Replacing side chains on a minibinder against a Chryseobacterium protein

The target is the organic solvent tolerance-like N-terminal domain-containing protein from Chryseobacterium, possibly just one domain of it: MMNVKLLLGGVMITVSTLIFAQQKEDFFKIAGDSGVVNKKDSTVVYTGNVSFNSPNLTFNQAEKVIVDYRTNDVKIYRPKNLKLIELNELEKLGEKKQVDYMVFNTKTKKLTL

The starting binder has 76 residues: SPPAYRAIIRYTDPDGERREVRFAQESEGRLIDRLIAELAKILLGLPDPDDVDVDEIGEIVWSEDSDVEIEYRRLN

Folding the sequences together gives this model.
């Protein structure tokens, strides 16, 4: 039965190696009918039928999306087909909400809606 | 040090062909600068992104005709 112990030992080492080697990709794709990149504000504003694809959440048909590269905040205006896949934190403001957008931070993976 | 960010700009050129431009940068600030420079080439016909004065341009606007998609990857 030495082969069975060697196989189990090899599988444990291989699985551990795969877990460490399988780093989470941190990406997103955005498209919209129009957009503006602004250097002064360090923002990209996407307007009209905006889609967003990432490992954390997806949506389409948003009216506007603002990506702030200083803060890594993504302001999302009236998205459709919103799917929450993997978030570190979800905060719902409810009655305290003062704005007509939700905020996703691409570094902290926090969504505030 | 290795680049921290990769970007891909996918767009439709004036002839209707889908094209892409790929680049990498060390920081978010340099990423914005390069994004403006690459879009200036794509949309305004400037010949060399490395020679673009990004501070002078300040902003770039595109419309539906270009069908721009931007992908970002944070590396590490």
């Amino acid at each position: 039965m030495m082969n069975v112990k060697l196989l189990l030992g090899g599988v444990m080492i291989t699985v551990s190696t795969l877990i460490f080697a399988q780093q989470k990709e941190d990406f997103f794709k955005i498209a919209g009918d129009s957009g503006v990149v602004n250097k002064k504000d360090s923002t990209v504003v996407y307007t009209g039928n905006v889609s967003f694809n990432s490992p954390n959440l997806t949506f389409n048909q948003a009216e506007k999306v603002i990506v702030d590269y200083r803060t890594n905040d993504v302001k999302i205006y009236r998205p459709k087909n919103l799917k929450l896949i993997e978030l570190n934190e979800l905060e719902k403001l409810g009655e305290k909400k003062q704005v007509d957008y939700m905020v996703f931070n691409t570094k902290t993976k926090k969504l505030t809606l | 040090s290795p680049p921290a960010y990769r970007a891909i700009i996918r767009y439709t050129d004036p002839d209707g062909e889908r094209r892409e431009v790929r680049f990498a940068q060390e920081s978010e600030g340099r990423l914005i600068d390069r994004l403006i420079a690459e879009l200036a080439k794509i949309l305004l016909g400037l010949p060399d992104p490395d020679d673009v004065d990004v501070d002078e341009i300040g902003e770039i606007v595109w419309s539906e005709d270009s069908d721009v998609e931007i992908e970002y990857r944070r590396l590490n």

The site consists mostly of target strands, running from about E25 to Y46, with Y69, N72 and the region around T106 alongside. Binder strand 4 pairs through its backbone with target D26, F28 and I30. Binder strand 3 and its flanking loops pair with target D33, G35, V37 and K39, while helix 1 lies against target V37, K39 and Y69. All structures here are predictions, and every verdict on binding is computed from them rather than measured.

1. E28K+I70F. Binder E28, on helix 1, grazes target Y69 and N72. I70, on strand 4, has a backbone hydrogen bond to target I30 and rests against target Y46. With E28K+I70F, the predicted affinity falls sharply. No reliable binding pose emerges. Either the charge reversal or the bulkier ring could be responsible, and this mutant cannot separate them.

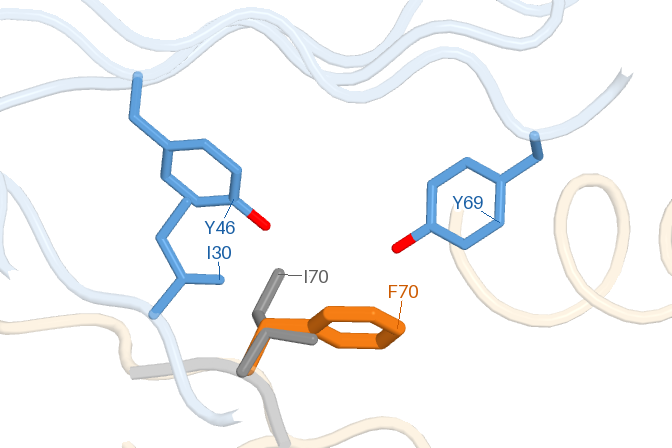
I70F near target I30, Y46 and Y69, with the old side chain in gray, the new one in orange and target residues in blue. Here and below, any dashes link polar atoms that lie close in one sampled model; the discussion ignores those that don't recur across predictions.

2. E69A+I70V. Both are on strand 4, where binder E69 lies against target A31 and I70 contacts target I30 and Y46. Carrying E69A+I70V, the binder forms a weaker predicted interaction than the starting design. A69 has no consistent contact, and V70 only brushes target I30 and Y46, without the backbone bond. Shortening two neighboring side chains probably leaves this end of the strand poorly seated.

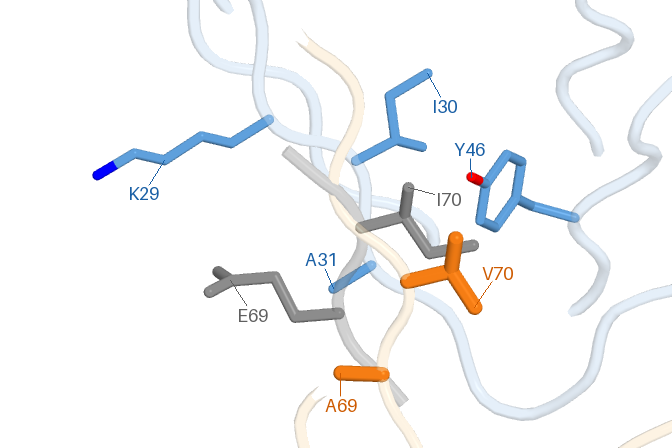
I70V and E69A with target K29, I30, A31 and Y46.

3. W62M+R73W. Binder W62, on strand 3, covers target S34, G35, V37 and Y46 and bonds to the G35 backbone. R73, on strand 4, forms a salt bridge with target E25 and leans on target F27. What W62M+R73W does to predicted binding is weaken it greatly. The binder has no dependable placement. Losing both a broad ring and a charge pair may loosen the two strands at once.

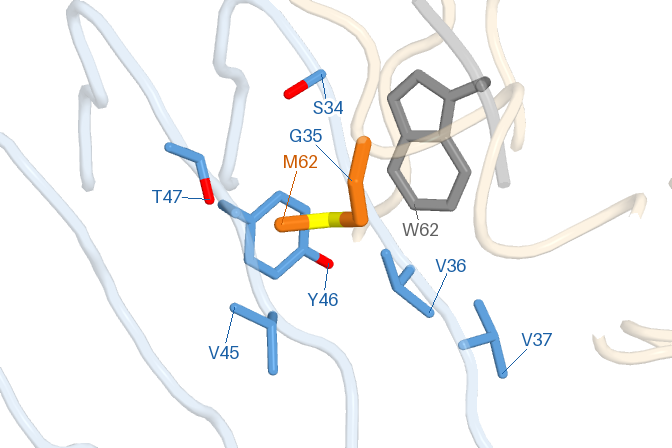
W62M overlaid on the earlier pose, near target S34, G35, V37 and Y46.

4. I60A+E64S. Binder I60, on strand 3, is backbone-bonded to target V37. E64, in the following loop, bonds to the backbone of target D33, bringing two negative charges close together. I60A+E64S: a worse binder in the prediction. The pose changes, and neither new residue keeps a stable contact. Alanine favors strands less than isoleucine does, which could undermine the pairing, though the serine may also contribute.

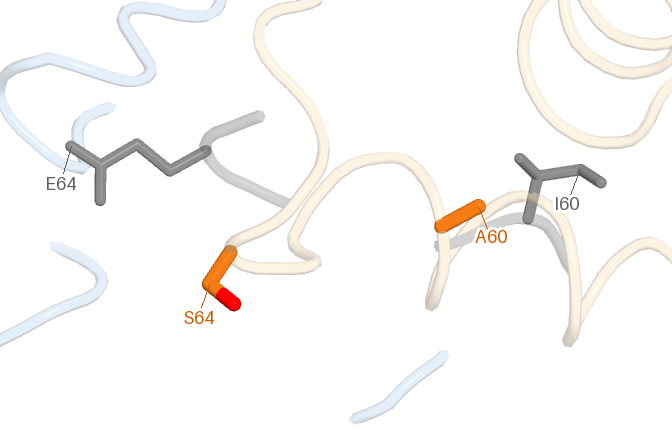
E64S and I60A, with the old binder overlaid on the mutant's pose and no target residue near enough to draw.

5. L39Q. Binder L39, on helix 1, makes only glancing contact with target V37. In the L39Q mutant, the modelled interaction is much weaker. No trustworthy pose is found. So slight a contact hardly explains this, and I suspect the leucine belongs to the hydrophobic core holding the helix against the binder's strands, where a polar amide would fit badly.

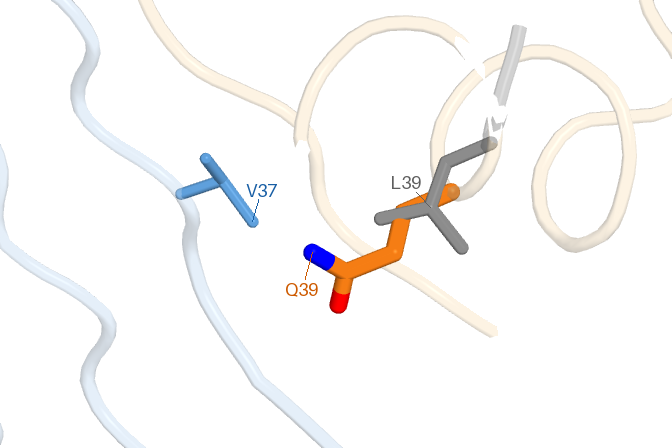
L39Q beside target V37.

6. V61F+I70F. Binder V61, on strand 3, sits against target V36, and I70 again starts with its contacts to target I30 and Y46. With V61F+I70F, the computed affinity falls. F61 still meets V36, while F70 keeps the backbone bond but packs against I30 instead of Y46. The extra bulk may fit less well at either position. Since F70 allows a pose here, it is probably not the whole explanation for mutant 1.

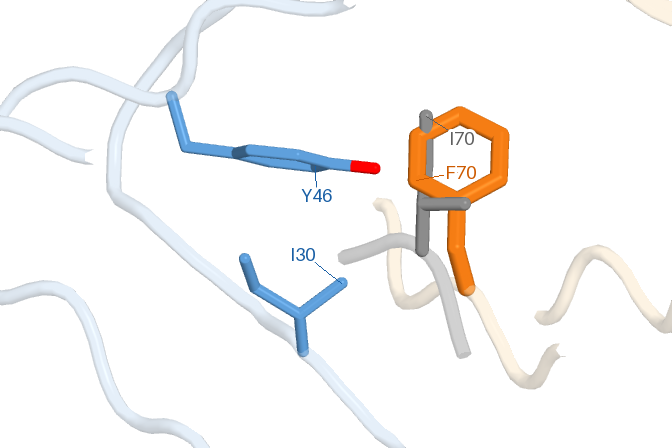
I70F with target I30 and Y46.

7. R30E+E64S. Binder R30, on helix 1, has no lasting target contact, while E64 sits against the like-charged target D33. Carrying R30E+E64S, the binder is predicted to interact more strongly than the starting design. E30 also stays off the target, and S64 keeps the backbone bond and packing with D33. Elsewhere, binder R6 gains a salt bridge to target E25 and binder E28 settles against target Y69 and R70, while binder Y72 loses its hydrogen bond to target Y69. Relief of charge repulsion is a plausible reason, though R30E may contribute. The result also points toward I60A as the trouble in mutant 4. Both replacements carry forward.

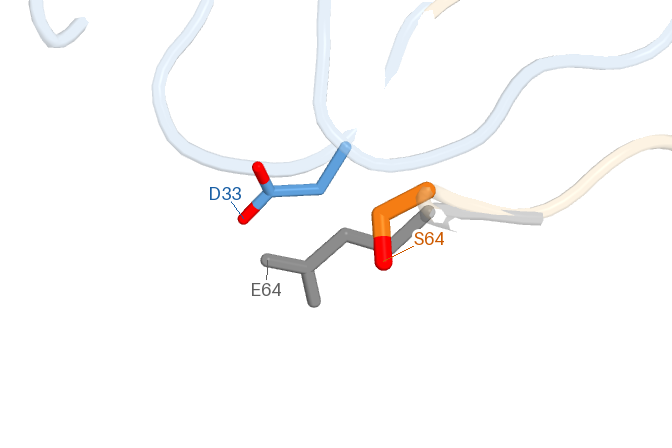
E64S next to target D33.

8. R6Y+S63Q. Binder R6, on strand 1, now pairs with target E25, and loop residue S63 skims target D33 and S34. What R6Y+S63Q does to modelled binding is weaken it. Q63 is just as peripheral as the serine, Y6 has no regular contact, and binder N76 loses its hold on target K24. The lost salt bridge and a looser binder tail may account for the drop.

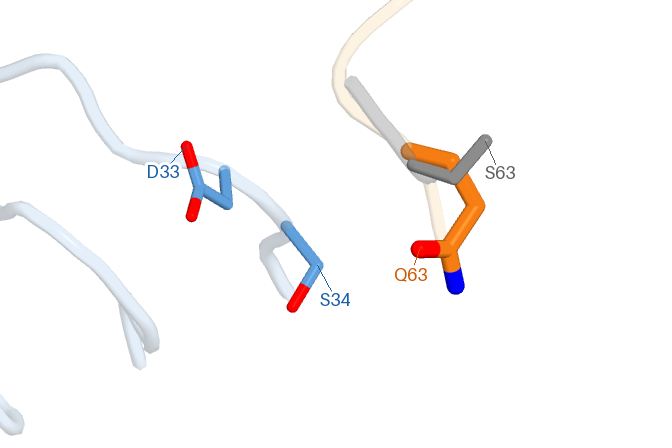
S63Q near target D33 and S34.

9. E28F+R74S. Binder E28 rests on target Y69 and R70. R74, on strand 4, makes both a backbone bond and a salt bridge to target D26, hydrogen-bonds to target N72 and touches target K107. E28F+R74S: a far worse binder by prediction. The complex has no convincing pose. Serine is too short and lacks the charge to reproduce the arginine's network, making it a likely cause, but F28 could also crowd the helix.

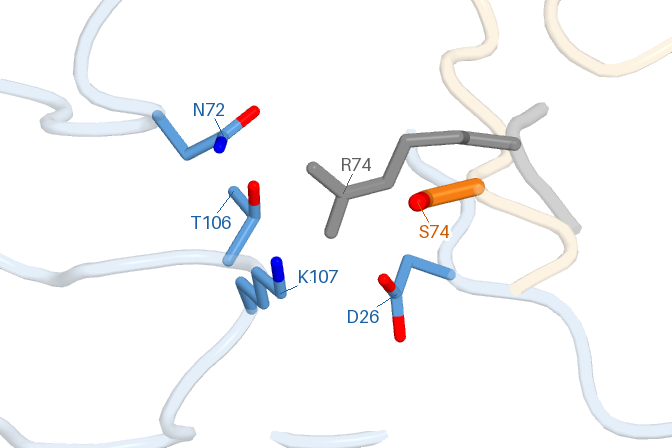
R74S overlaid on the earlier pose, with target D26, N72, T106 and K107.

10. I32K+S64E. Binder I32, on helix 1, nestles among target V37, K39, S42 and Y69, and S64 lies against target D33. In the I32K+S64E mutant, the predicted interaction is greatly weakened. The binder cannot be placed with confidence. The starting design docks with E64, so suspicion falls mainly on K32, which would put a positive charge into a largely nonpolar contact beside target K39.

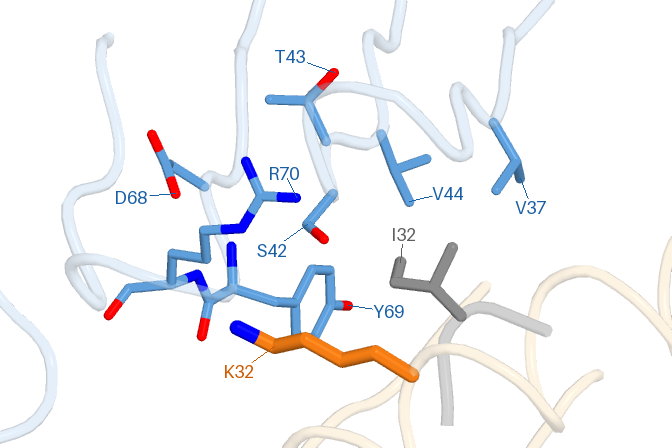
I32K overlaid on the earlier pose, near target V37, S42, V44 and Y69.

11. L35G+E69K. Binder L35, on helix 1, lightly touches target V37 and V44, and binder E69 now lies against target K29 and A31. With L35G+E69K, the expected affinity falls steeply. Again there is no reliable pose. Glycine tends to destabilize helices and removes hydrophobic bulk, while lysine would face the positive target K29. Either could be enough.

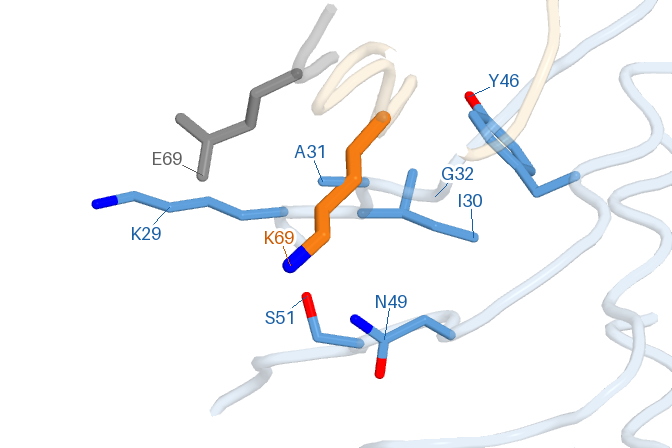
E69K overlaid on the earlier pose, with target K29, I30 and A31.

12. Y72W. Binder Y72, on strand 4, bonds to the backbone of target F28 and packs against target F28 and Y69. Carrying Y72W, the binder forms a much weaker predicted interaction than the best design so far. W72 keeps those same contacts, so they do not explain the result. Binder E28 loses target R70, and binder L75 and N76 lose target E25 and K24, suggesting that the larger ring disturbs its surroundings.

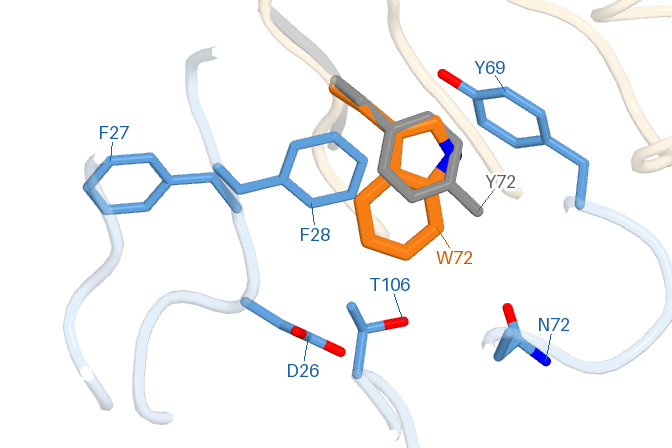
Y72W among target D26, F27, F28, Y69, N72 and T106.

13. V61S+Y72F. Binder V61 touches target V36, and Y72 sits against target F28 and Y69. What V61S+Y72F does to predicted binding is strengthen it. Both new residues keep their partners, and binder R74 bonds to the backbone of target T106. The salt bridge from binder R6 to target E25 disappears, so it is evidently dispensable here. The binder tyrosine had already lost its hydrogen bond to target Y69, so removing the hydroxyl may give a cleaner nonpolar fit, though S61 could equally deserve credit. Both replacements carry forward.

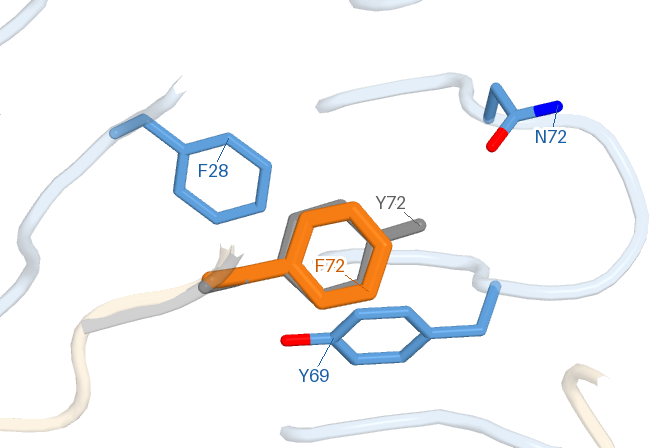
Y72F with target F28, Y69 and N72.

14. G58D+S63R. Binder G58, in the loop before strand 3, has a backbone bond to target K39, and S63 just reaches target D33 and S34. G58D+S63R: a worse binder as modelled. D58 keeps the backbone bond, but neither new charge forms a salt bridge. Binder I32 loses its packing on target V37, and binder E59 its hydrogen bond to target N38. The loop may need glycine's flexibility, although R63 cannot be ruled out.

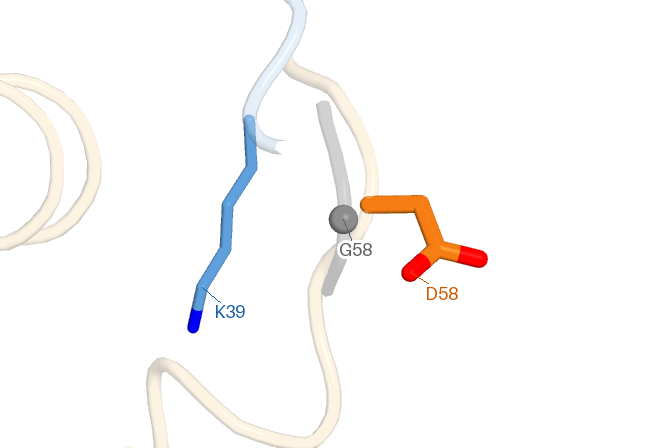
G58D beside target K39.

15. W62F+E71S. Binder W62 spans target S34 through V37 and reaches target Y46, while E71, on strand 4, lies against target K29. In the W62F+E71S mutant, the computed interaction is far weaker. The pose shifts, F62 retains only target G35 and V37, and S71 makes just faint contacts. Binder R74 also loses its backbone bond to target D26. As in mutant 3, a smaller residue at 62 may cover too little surface, but each time a second replacement clouds the reading.

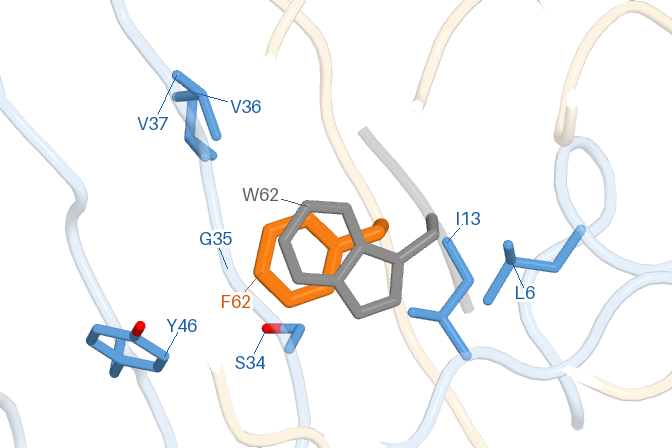
W62F, with the old binder overlaid on the mutant's pose, near target S34, G35, V36, V37 and Y46.

16. Q25F. Binder Q25, on strand 2, has no consistent contact with the target. With Q25F, the predicted affinity rises. F25 stays off the target too, while nearby binder E28 trades packing on target Y69 for a hydrogen bond to target N72. The contacts offer no clear explanation, though the ring might help position the start of the helix. Q25F carries forward.

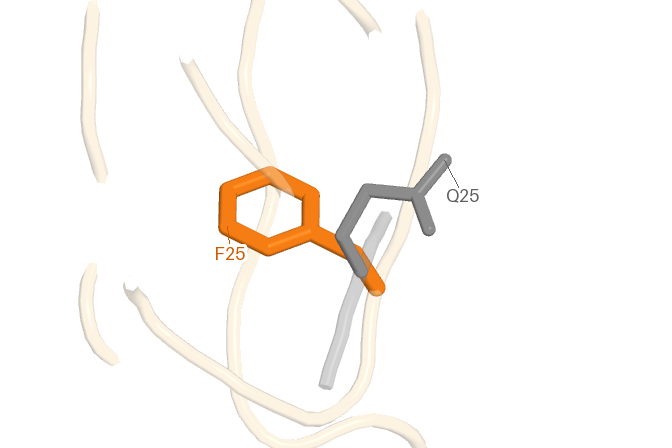
Q25F, with no target residue near enough to draw.

17. V68A. Binder V68, in the loop before strand 4, brushes target I30, A31 and G32. Carrying V68A, the binder forms a predicted interaction that roughly matches that of the best design so far. A68 makes the same marginal contacts, so the valine's extra methyl groups seem to add little. The replacement is not kept.

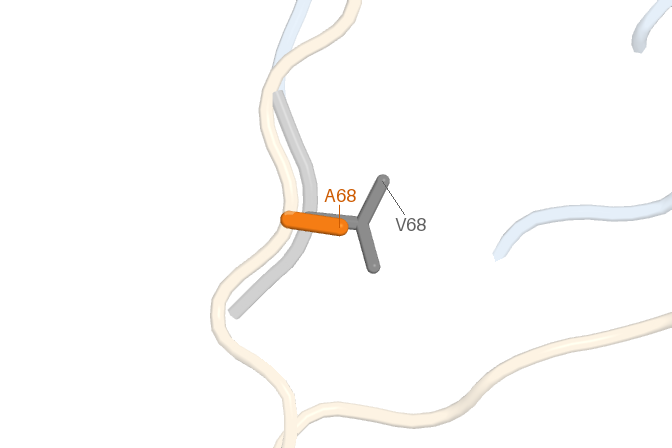
V68A, with no target residue within drawing distance.

18. L31A. Binder L31, on helix 1, rests against target Y69. What L31A does to modelled binding is leave it about as is. A31 still touches target Y69, and binder L35 now reaches that ring too, perhaps making up for the lost bulk. Leucine stays.

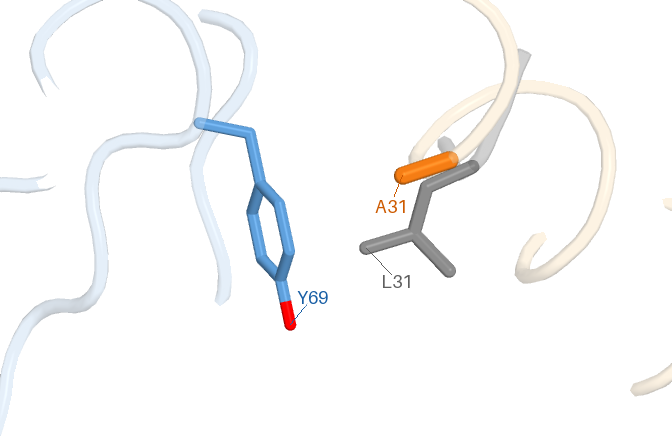
L31A next to target Y69.

The best design overall is mutant 16, which carries Q25F+R30E+V61S+E64S+Y72F. It has a confidently modelled interface and is predicted to bind far better than the start: SPPAYRAIIRYTDPDGERREVRFAFESEGELIDRLIAELAKILLGLPDPDDVDVDEIGEISWSSDSDVEIEFRRLN

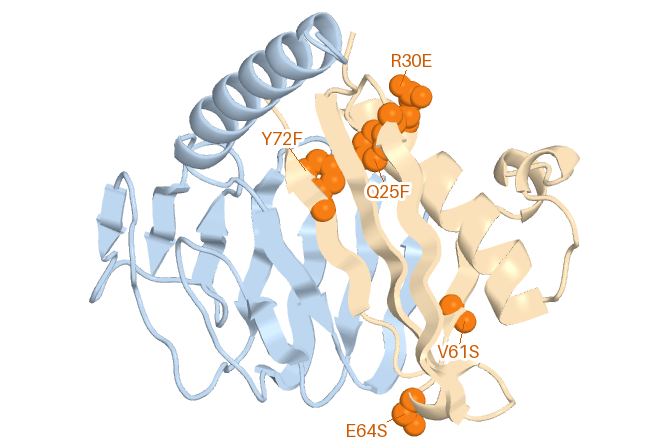
The whole final complex, with the target in pale blue, the binder in pale orange and the side chains that differ from the start as orange spheres.

For this target, the predictions favor two binder strands paired with the target's backbone, with a hydrophobic helix face alongside. Many of the side-chain preferences are inferred from double mutants, so treat them as tentative. On strand 3, they favor isoleucine at 60 against target V37 and a broad tryptophan at 62 over target G35 and Y46. The flanking loops do well with glycine at 58 and a small, neutral serine at 64 beside target D33. On strand 4, they favor isoleucine at 70, glutamates at 69 and 71 near target K29, and arginines at 73 and 74 for target E25 and D26. Position 72 suits a single aromatic ring against target F28 and Y69.

On the helix, the predictions favor hydrophobic residues at 32, 35 and 39 near target V37, and glutamate at 28. Binder D33 and D55 supply salt bridges to target K39. Positions 31 and 68 each tolerate alanine, and phenylalanine at 25 helps without touching the target. The things to avoid are tryptophan at 72, glutamine at 39 and, less certainly, a charge at 32, smaller side chains at 60, 62 and 74, and like charges facing target K29 or D33.